User: The target is a DUF4440 domain-containing protein from Actinomycetota: MSAQDDAELVRRGYEAFIAGDMEWLNEHLHENVVWHVPGHNVTSGDYRGREDVLGFFAKAVQLALPEFEMHDIVASDDHVVALTTIRWRRNDNGETFQDRIGQVFHLLEGQVVEVWTMGEDLAGYDRFLEGAPA
My starting binder is this nanobody: QVQLQESGGGLVQPGGSLRLSCAASGSTSTLFIMGWYRQDPGKGRELVALINRSGIAGYAGSVKGRFTISRDNAKNTVYLEMSSLKPEDTAVYYCNAIAGGGRLRLDGFWGQGTQVTVSS

Modelled complex:
């Protein structure tokens, strides 16, 4: 697949996530996918395999609802980087948090095989999730 | 728009069982996650259980092993089987659904709640 095809797949991934299209998400996660969640909060860690990653998605939205403002998606031969502003609202108390982030994707034959996230304010996100149930 | 209707609440003795149901209607094709929260008077809502479209479920620690969430996607209905009920499970139980709102946004919808009372 071309770099442009990879970038379009990642764009479709954000759309599928928001639409709740779990079949599409499952088909486009590699069976050995690794999703790295940075920081020191209740969601932080490595999620391995489709079921574990989908479980992470469910856990994340149970804690807070995201909104993504997409700035750009760029791709090289090896990486896709999605640049967004993400806005969160805690479900239990209505608190909000906003950050600018980059999510980096590795793809293999049209499936996401590895993801990591870089944020401008990871400590703020950790504080935003303090007191959240495990 | 999604509308959620709960049923199955009531009064039960400690150790008893109840089954809650929540039927979704309206624009249900984008439902991502469904689940249950509960709320004591004067407190915030706490998550009880959730389930995604694939049937992957999560539970609050206080109910793990006693409650089971399940989902019938054809009926857009989520169920909560509650067993070994304790007085501390007394609360209003709210159905929740998370849907894609377009433009990379998730929308949350709530039912009106159903009372569960566990008392001797």
């Amino acid at each position: 697949m071309s770099a442009q095809d990879d970038a379009e797949l990642v764009r479709r991934g954000y759309e599928a996530f928001i639409a709740g299209d779990m079949e599409w998400l499952n088909e486009h996660l590699h069976e050995n996918v690794v999703w790295h969640v940075p920081g020191h909060n209740v969601t932080s860690g490595d999620y391995r395999g489709r079921e574990d990653v989908l479980g992470f998605f469910a856990k994340a939205v149970q804690l807070a609802l995201p909104e993504f403002e997409m700035h750009d998606i760029v791709a090289s031969d090896d990486h896709v980087v999605a640049l967004t502003t993400i806005r969160w609202r805690r479900n239990d108390n209505g608190e909000t948090f906003q950050d600018r982030i980059g999510q980096v994707f590795h793809l293999l034959e049209g499936q996401v095989v590895e993801v990591w996230t870089m944020g401008e304010d990871l400590a703020g996100y950790d504080r935003f999730l303090e007191g959240a149930p495990a | 728009q999604v509308q959620l209707q709960e049923s199955g609440g009531g009064l039960v003795q400690p150790g008893g069982s109840l089954r809650l149901s929540c039927a979704a209607s309206g624009s249900t094709s984008t439902l991502f996650i469904m689940g249950w929260y509960r709320q004591d008077p004067g407190k915030g809502r706490e998550l009880v259980a959730l389930i995604n479209r694939s049937g992957i479920a999560g539970y609050a620690g206080s109910v793990k092993g006693r409650f089971t969430i399940s989902r019938d996607n054809a009926k857009n209905t989520v169920y909560l089987e509650m067993s070994s009920l304790k007085p501390e499970d007394t609360a209003v139980y709210y159905c929740n659904a998370i849907a894609g709102g377009g433009r990379l946004r998730l929308d949350g919808f709530w039912g009106q709640g159903t009372q569960v009372t566990v008392s001797s």
Where do they meet?

Advisor: Numbering runs sequentially along each chain, without an antibody scheme. The binder's CDR3 loop pairs with a target strand at Phe68 and sets its own Leu106 against target Ile18, Val61 and Pro66. CDR1 touches target Gly20, Met22 and Ala58, while CDR2 and the framework meet target Gln62. All structures and binding changes here are computed, not measured.

User: I need a binder at least as good as this baseline. Does phenylalanine 32 to arginine with glycine 100 to alanine clear that bar?

Advisor: Yes, it is predicted to surpass it by far, and becomes the baseline. In CDR1, Phe32 rests on target Gly20 and Met22, whereas Arg32 hydrogen-bonds to the backbone of target Phe17 and Ile18. Arginine plausibly suits the exposed carbonyls near this helix end. In CDR3, Ala100 adds a methyl group against target Ile18. Either mutation could drive the gain.

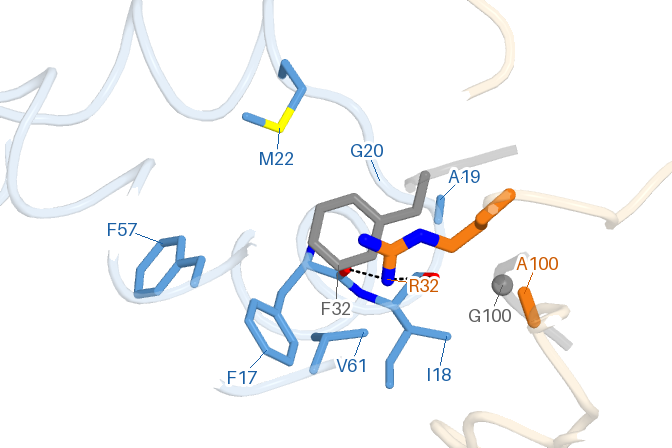
Phenylalanine 32 to arginine and glycine 100 to alanine, with old side chains gray, new ones orange, and target residues including Phe17 and Ile18 blue. Here and below, any dashes link polar atoms that lie close in one sampled model; a bond that most other predictions lack is treated as absent in the text.

User: Would isoleucine 98 to leucine, leucine 106 to tyrosine and glycine 108 to glutamate strengthen the grip?

Advisor: No, the predicted grip weakens greatly. These CDR3 mutations leave no reliable placement on the target. Tyrosine may fit poorly where Leu106 meets target Ile18 and Val61, but there are no new contacts to judge by.

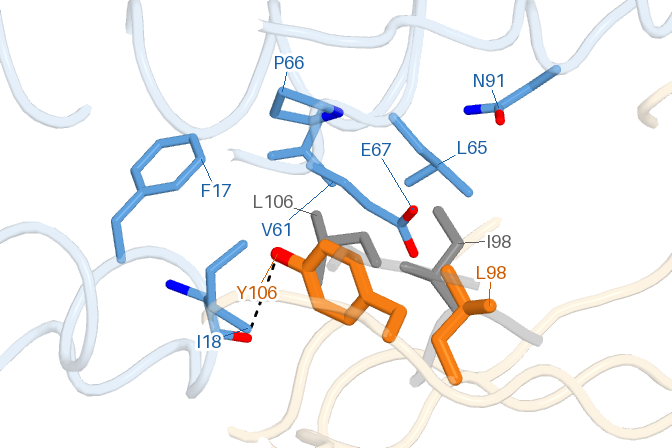
Leucine 106 to tyrosine and isoleucine 98 to leucine, near target Ile18, Val61 and Leu65.

User: Tag this candidate better, worse or tie: glycine 58 to aspartate, glycine 101 to valine and leucine 106 to isoleucine.

Advisor: Better, as predicted, so all three carry forward. Ile106 keeps leucine's contacts, and neither Asp58 in CDR2 nor Val101 in CDR3 steadily touches the target. Binder Arg103 gains a salt bridge to target Glu15 while binder Leu104 loses some packing, so a shift in the loop may contribute.

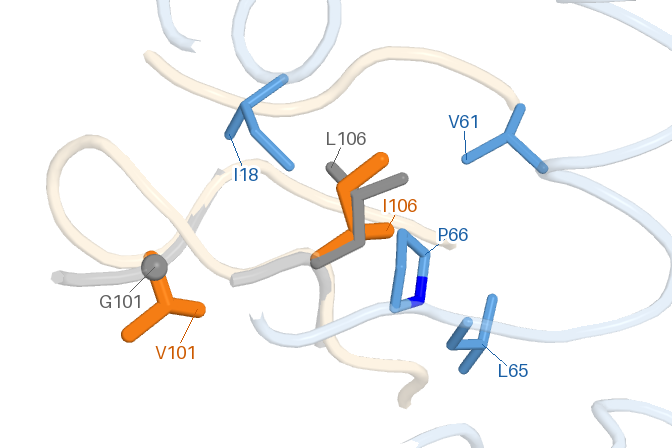
Leucine 106 to isoleucine and glycine 101 to valine, with target Ile18, Val61 and Pro66.

User: Tell me whether leucine 31 to isoleucine, isoleucine 33 to tryptophan and serine 54 to glutamate leave binding better or worse.

Advisor: Predicted binding is better, making this the baseline. In CDR1, Ile33 only grazes target Gln62, but Trp33 spreads its broad ring over Ala58, Val61 and Gln62 on that helix. This is the likeliest cause, since position 31 in CDR1 and position 54 in CDR2 make no lasting contact before or after, though it isn't isolated.

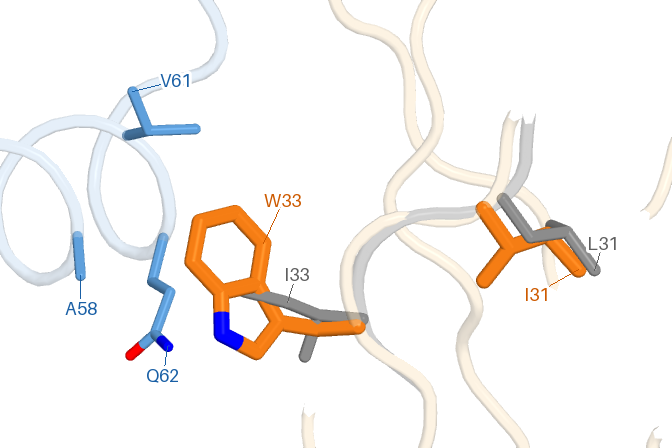
Isoleucine 33 to tryptophan and leucine 31 to isoleucine, with target Ala58, Val61 and Gln62.

User: With isoleucine 98 to valine, leucine 104 to asparagine and isoleucine 106 to phenylalanine, would the binder hold more firmly?

Advisor: No, less firmly in the prediction. Within CDR3, the shorter Val98 loses target Gln62, and Asn104 trades packing on target Phe68 for another hydrogen bond to its backbone. Phe106 additionally reaches target Phe17, but these additions apparently don't repay the losses.

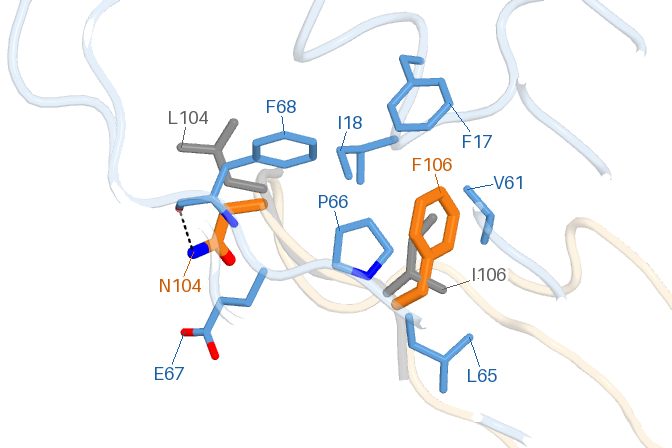
Isoleucine 106 to phenylalanine and leucine 104 to asparagine, near target Phe17 and Phe68.

User: Does a candidate with alanine 100 to valine, leucine 104 to glutamine and isoleucine 106 to glutamine at least match the baseline?

Advisor: No, it is predicted to fall far short. No dependable bound structure emerges. One possible reason is that polar glutamine poorly replaces Ile106 among the target's greasy Ile18, Val61 and Leu65.

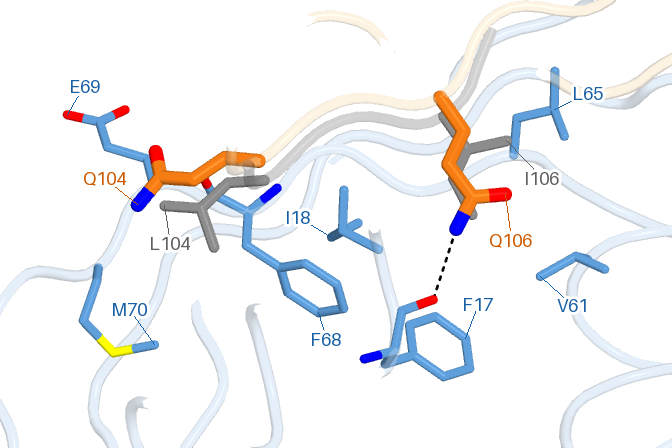
Isoleucine 106 to glutamine and leucine 104 to glutamine, near target Ile18, Val61 and Phe68.

User: Would arginine 32 to leucine, arginine 103 to lysine and isoleucine 106 to tyrosine tighten binding?

Advisor: No, they weaken modelled binding. Leucine's side chain cannot make Arg32's hydrogen bonds, and Lys103 touches target Glu15 without the salt bridge. Tyr106 takes over bonding to the backbone of target Phe17 and Ile18, seemingly without making up the difference.

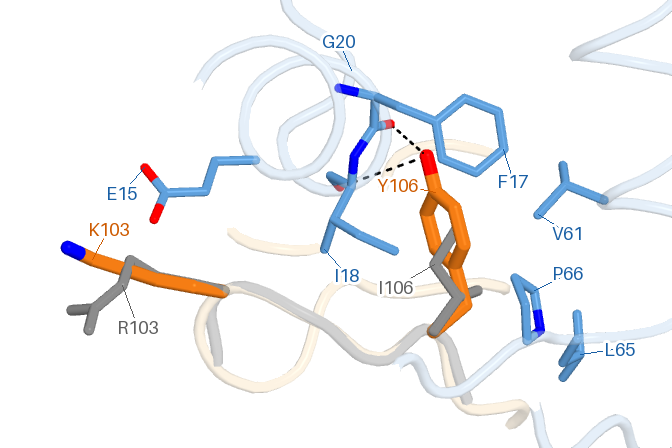
Isoleucine 106 to tyrosine and arginine 103 to lysine, near target Glu15, Phe17 and Ile18.

User: Better, worse or tie for isoleucine 98 to threonine, alanine 100 to isoleucine and arginine 105 to serine?

Advisor: Worse, by a large predicted margin. In CDR3, Thr98 loses target Gln62, while Ile100 adds target Ala19. Ser105 still touches target Glu67 but lacks arginine's complementary charge. Binder Trp33 also loses much of its helix contact, so the cost may be spread over several positions.

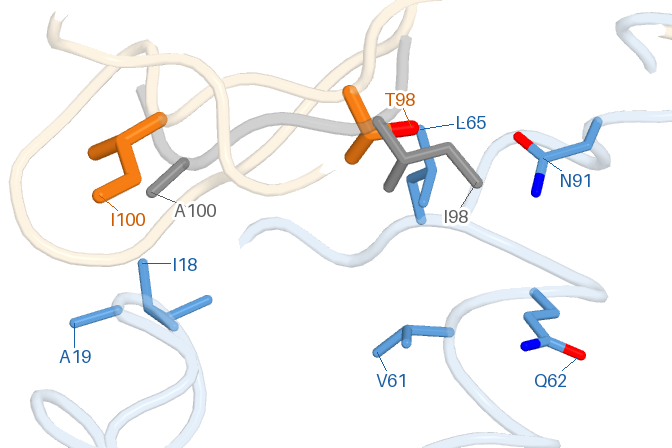
Isoleucine 98 to threonine and alanine 100 to isoleucine, near target Ile18, Ala19 and Leu65.

User: Do leucine 50 to proline and isoleucine 106 to threonine leave binding better or worse?

Advisor: Far worse, by prediction. The smaller, polar Thr106 keeps the backbone pairing with target Pro66 but loses target Val61 and Leu65, suggesting that nonpolar bulk matters here. Pro50 in CDR2 still meets target Gln62, though proline could strain the binder's backbone.

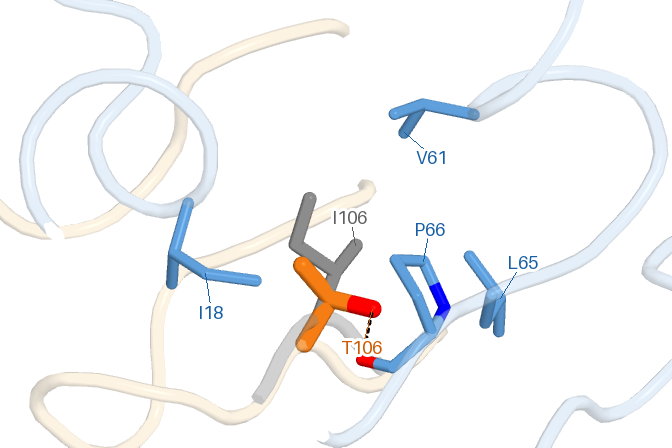
Isoleucine 106 to threonine, among target Ile18, Val61, Leu65 and Pro66.

User: Would the binder hold on more firmly with leucine 50 to isoleucine and asparagine 96 to glycine?

Advisor: No, it is expected to hold much less firmly. Ile50 keeps contact with target Gln62, but Gly96, at the base of CDR3, gives up a hydrogen bond to target Asn91. Binder Trp33 also loses target Ala58 and Val61, perhaps because its surroundings loosen.

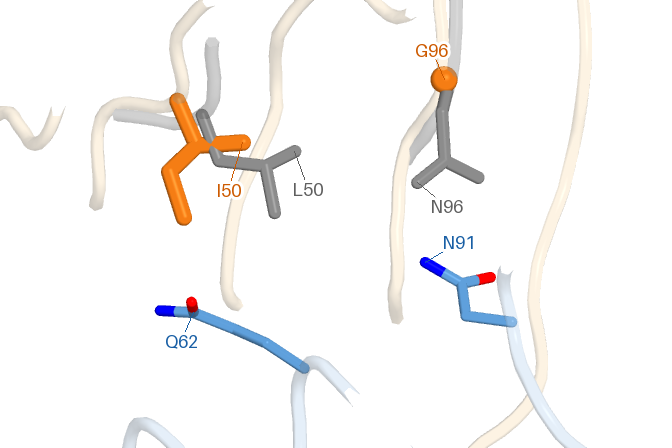
Leucine 50 to isoleucine and asparagine 96 to glycine, near target Gln62 and Asn91.

User: I need to keep at least baseline binding. Do tryptophan 33 to phenylalanine, leucine 50 to tyrosine and leucine 104 to phenylalanine manage that?

Advisor: Yes, predicted binding about matches the baseline, which stays unchanged. Phe104 extends beyond target Phe68 to Tyr14, Glu15 and Met70. Phe33 loses target Gln62, which Tyr50 still touches, and binder Ile106 loses target Leu65. Gains and losses may cancel.

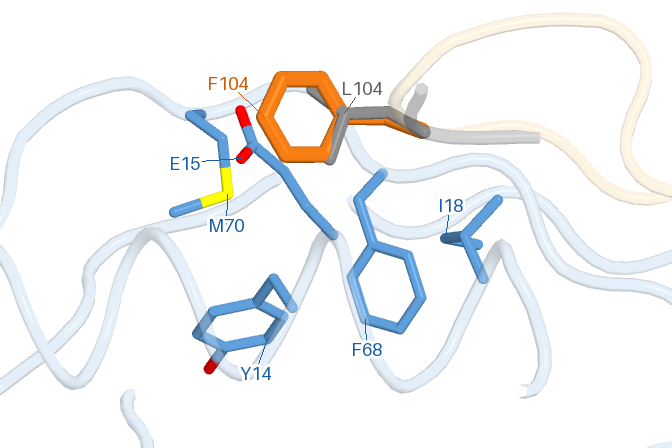
Leucine 104 to phenylalanine, among target Tyr14, Glu15, Phe68 and Met70.

User: Would tryptophan 33 to isoleucine, valine 101 to glutamate and isoleucine 106 to leucine strengthen the hold?

Advisor: No, the computed hold weakens. Ile33 merely brushes target Val61, where tryptophan covers a stretch of helix. Leu106 preserves isoleucine's contacts and Glu101 finds no steady partner, which points toward the missing ring as the cause.

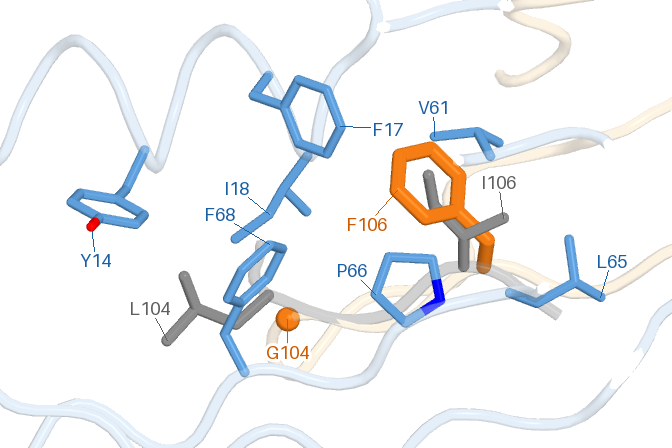
Isoleucine 106 to phenylalanine and leucine 104 to glycine, mutations from the candidate that follows, near target Ile18 and Phe68.

User: How would you tag arginine 32 to serine, leucine 104 to glycine and isoleucine 106 to phenylalanine: better, worse or tie?

Advisor: Worse, and the predicted drop is large. The binder has no trustworthy bound position, so explanations are tentative. Serine probably cannot reach the target backbone that Arg32 bonds to, and glycine has no side chain to replace Leu104 against target Phe68. By comparison, the candidate carrying valine 101 to glutamate and isoleucine 106 to leucine retains both Arg32 and Leu104 and is predicted to lose less.

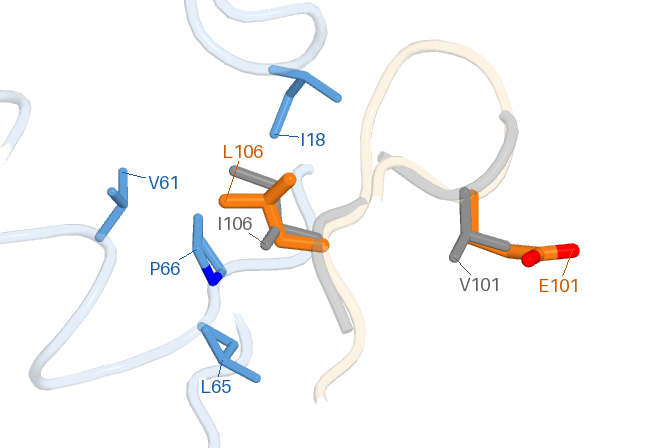
Isoleucine 106 to leucine and valine 101 to glutamate, with target Ile18, Val61 and Pro66.

User: Is binding better or worse with arginine 32 to glutamate and aspartate 58 to tyrosine?

Advisor: Much worse, as modelled. Glutamate cannot donate arginine's hydrogen bonds to the target backbone and touches only target Gly20. Binder Asp58, which in this baseline hydrogen-bonds to target Gln62, gives way to a tyrosine lying against target Ala58. Both polar losses may count.

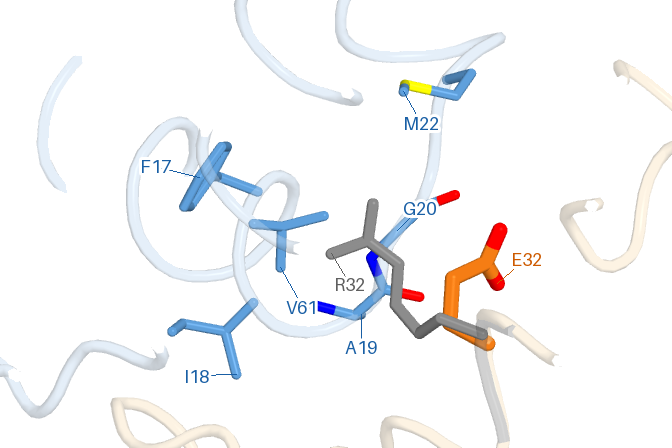
Arginine 32 to glutamate, near target Phe17, Ile18 and Gly20.

User: If the binder carried asparagine 96 to tyrosine, isoleucine 98 to valine and arginine 103 to asparagine, would it hold more firmly?

Advisor: No, the predicted hold is looser. Tyr96 still hydrogen-bonds to target Asn91, but Val98 loses target Gln62 and neutral Asn103 forfeits the salt bridge to target Glu15. Lost charge pairing and thinner packing are both plausible causes.

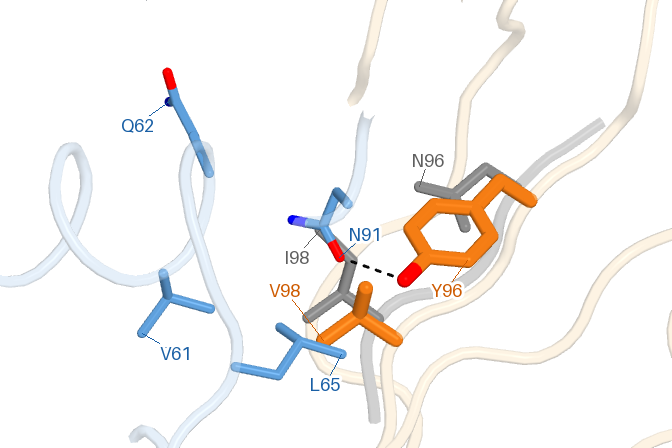
Isoleucine 98 to valine and asparagine 96 to tyrosine, near target Gln62, Leu65 and Asn91.

User: Do alanine 100 to threonine, arginine 105 to methionine and isoleucine 106 to tryptophan clear the baseline's bar?

Advisor: No, predicted binding falls far short. Trp106 hydrogen-bonds to the backbone of target Phe17, while binder Arg32 loses its bonds there and at target Ile18, suggesting that the large ring displaces it. Thr100 adds contact with target Ala19, and Met105 meets target Glu67 without a positive charge.

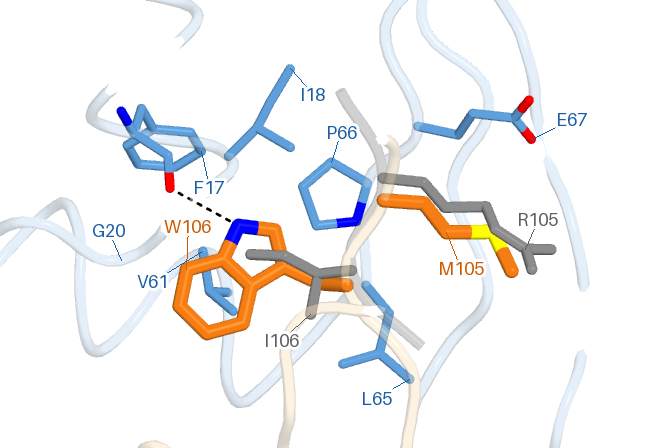
Isoleucine 106 to tryptophan and arginine 105 to methionine, near target Phe17 and Glu67.

User: Would glycine 102 to serine, isoleucine 106 to leucine and glycine 108 to serine strengthen the grip?

Advisor: No, predicted binding stays roughly where it is, and the baseline stands. In CDR3, Ser102 only skims target Ile18, as glycine does. Ser108 gains a hydrogen bond to target Asn91 while Leu106 loses target Leu65, possibly an even trade.

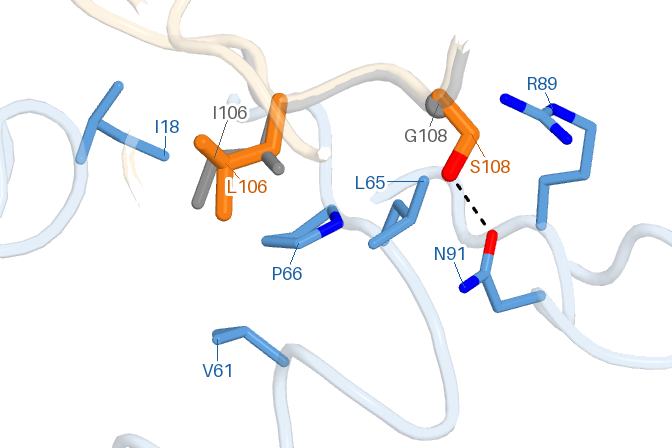
Isoleucine 106 to leucine and glycine 108 to serine, near target Leu65 and Asn91.

User: Which design is best overall?

Advisor: The baseline carrying Ile31, Arg32, Trp33, Glu54, Asp58, Ala100, Val101 and Ile106, which is predicted to bind far better than the start. Its sequence is: QVQLQESGGGLVQPGGSLRLSCAASGSTSTIRWMGWYRQDPGKGRELVALINREGIADYAGSVKGRFTISRDNAKNTVYLEMSSLKPEDTAVYYCNAIAAVGRLRIDGFWGQGTQVTVSS

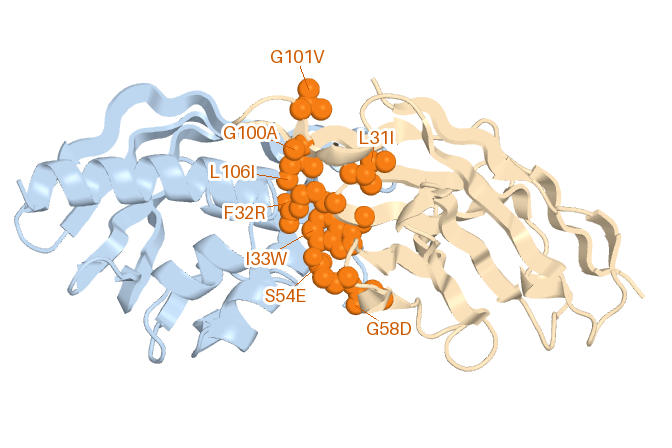
The whole final complex, with the target pale blue, the binder pale orange and side chains that differ from the start as orange spheres.

User: What does this target want from a binder?

Advisor: The mutations come in groups, so each preference is an inference. The predictions favor arginine at binder position 32, donating hydrogen bonds to the backbone of target Phe17 and Ile18, and an aromatic ring at binder position 33, over target Ala58 and Val61. At binder position 106 they favor isoleucine or leucine, filling the nonpolar patch around target Ile18 and Val61, and at 104 leucine or phenylalanine. Both of these positions also pair through their backbones with the target strand.

Around that core, the predictions favor keeping binder Arg103 and Arg105 beside target Glu15 and Glu67, binder Ile98 against target Gln62 and Leu65, and a hydrogen bond from binder position 96 to target Asn91. They disfavor replacing Arg32, shrinking Ile98, or putting aromatic or polar side chains at 106, even when the replacement makes new contacts.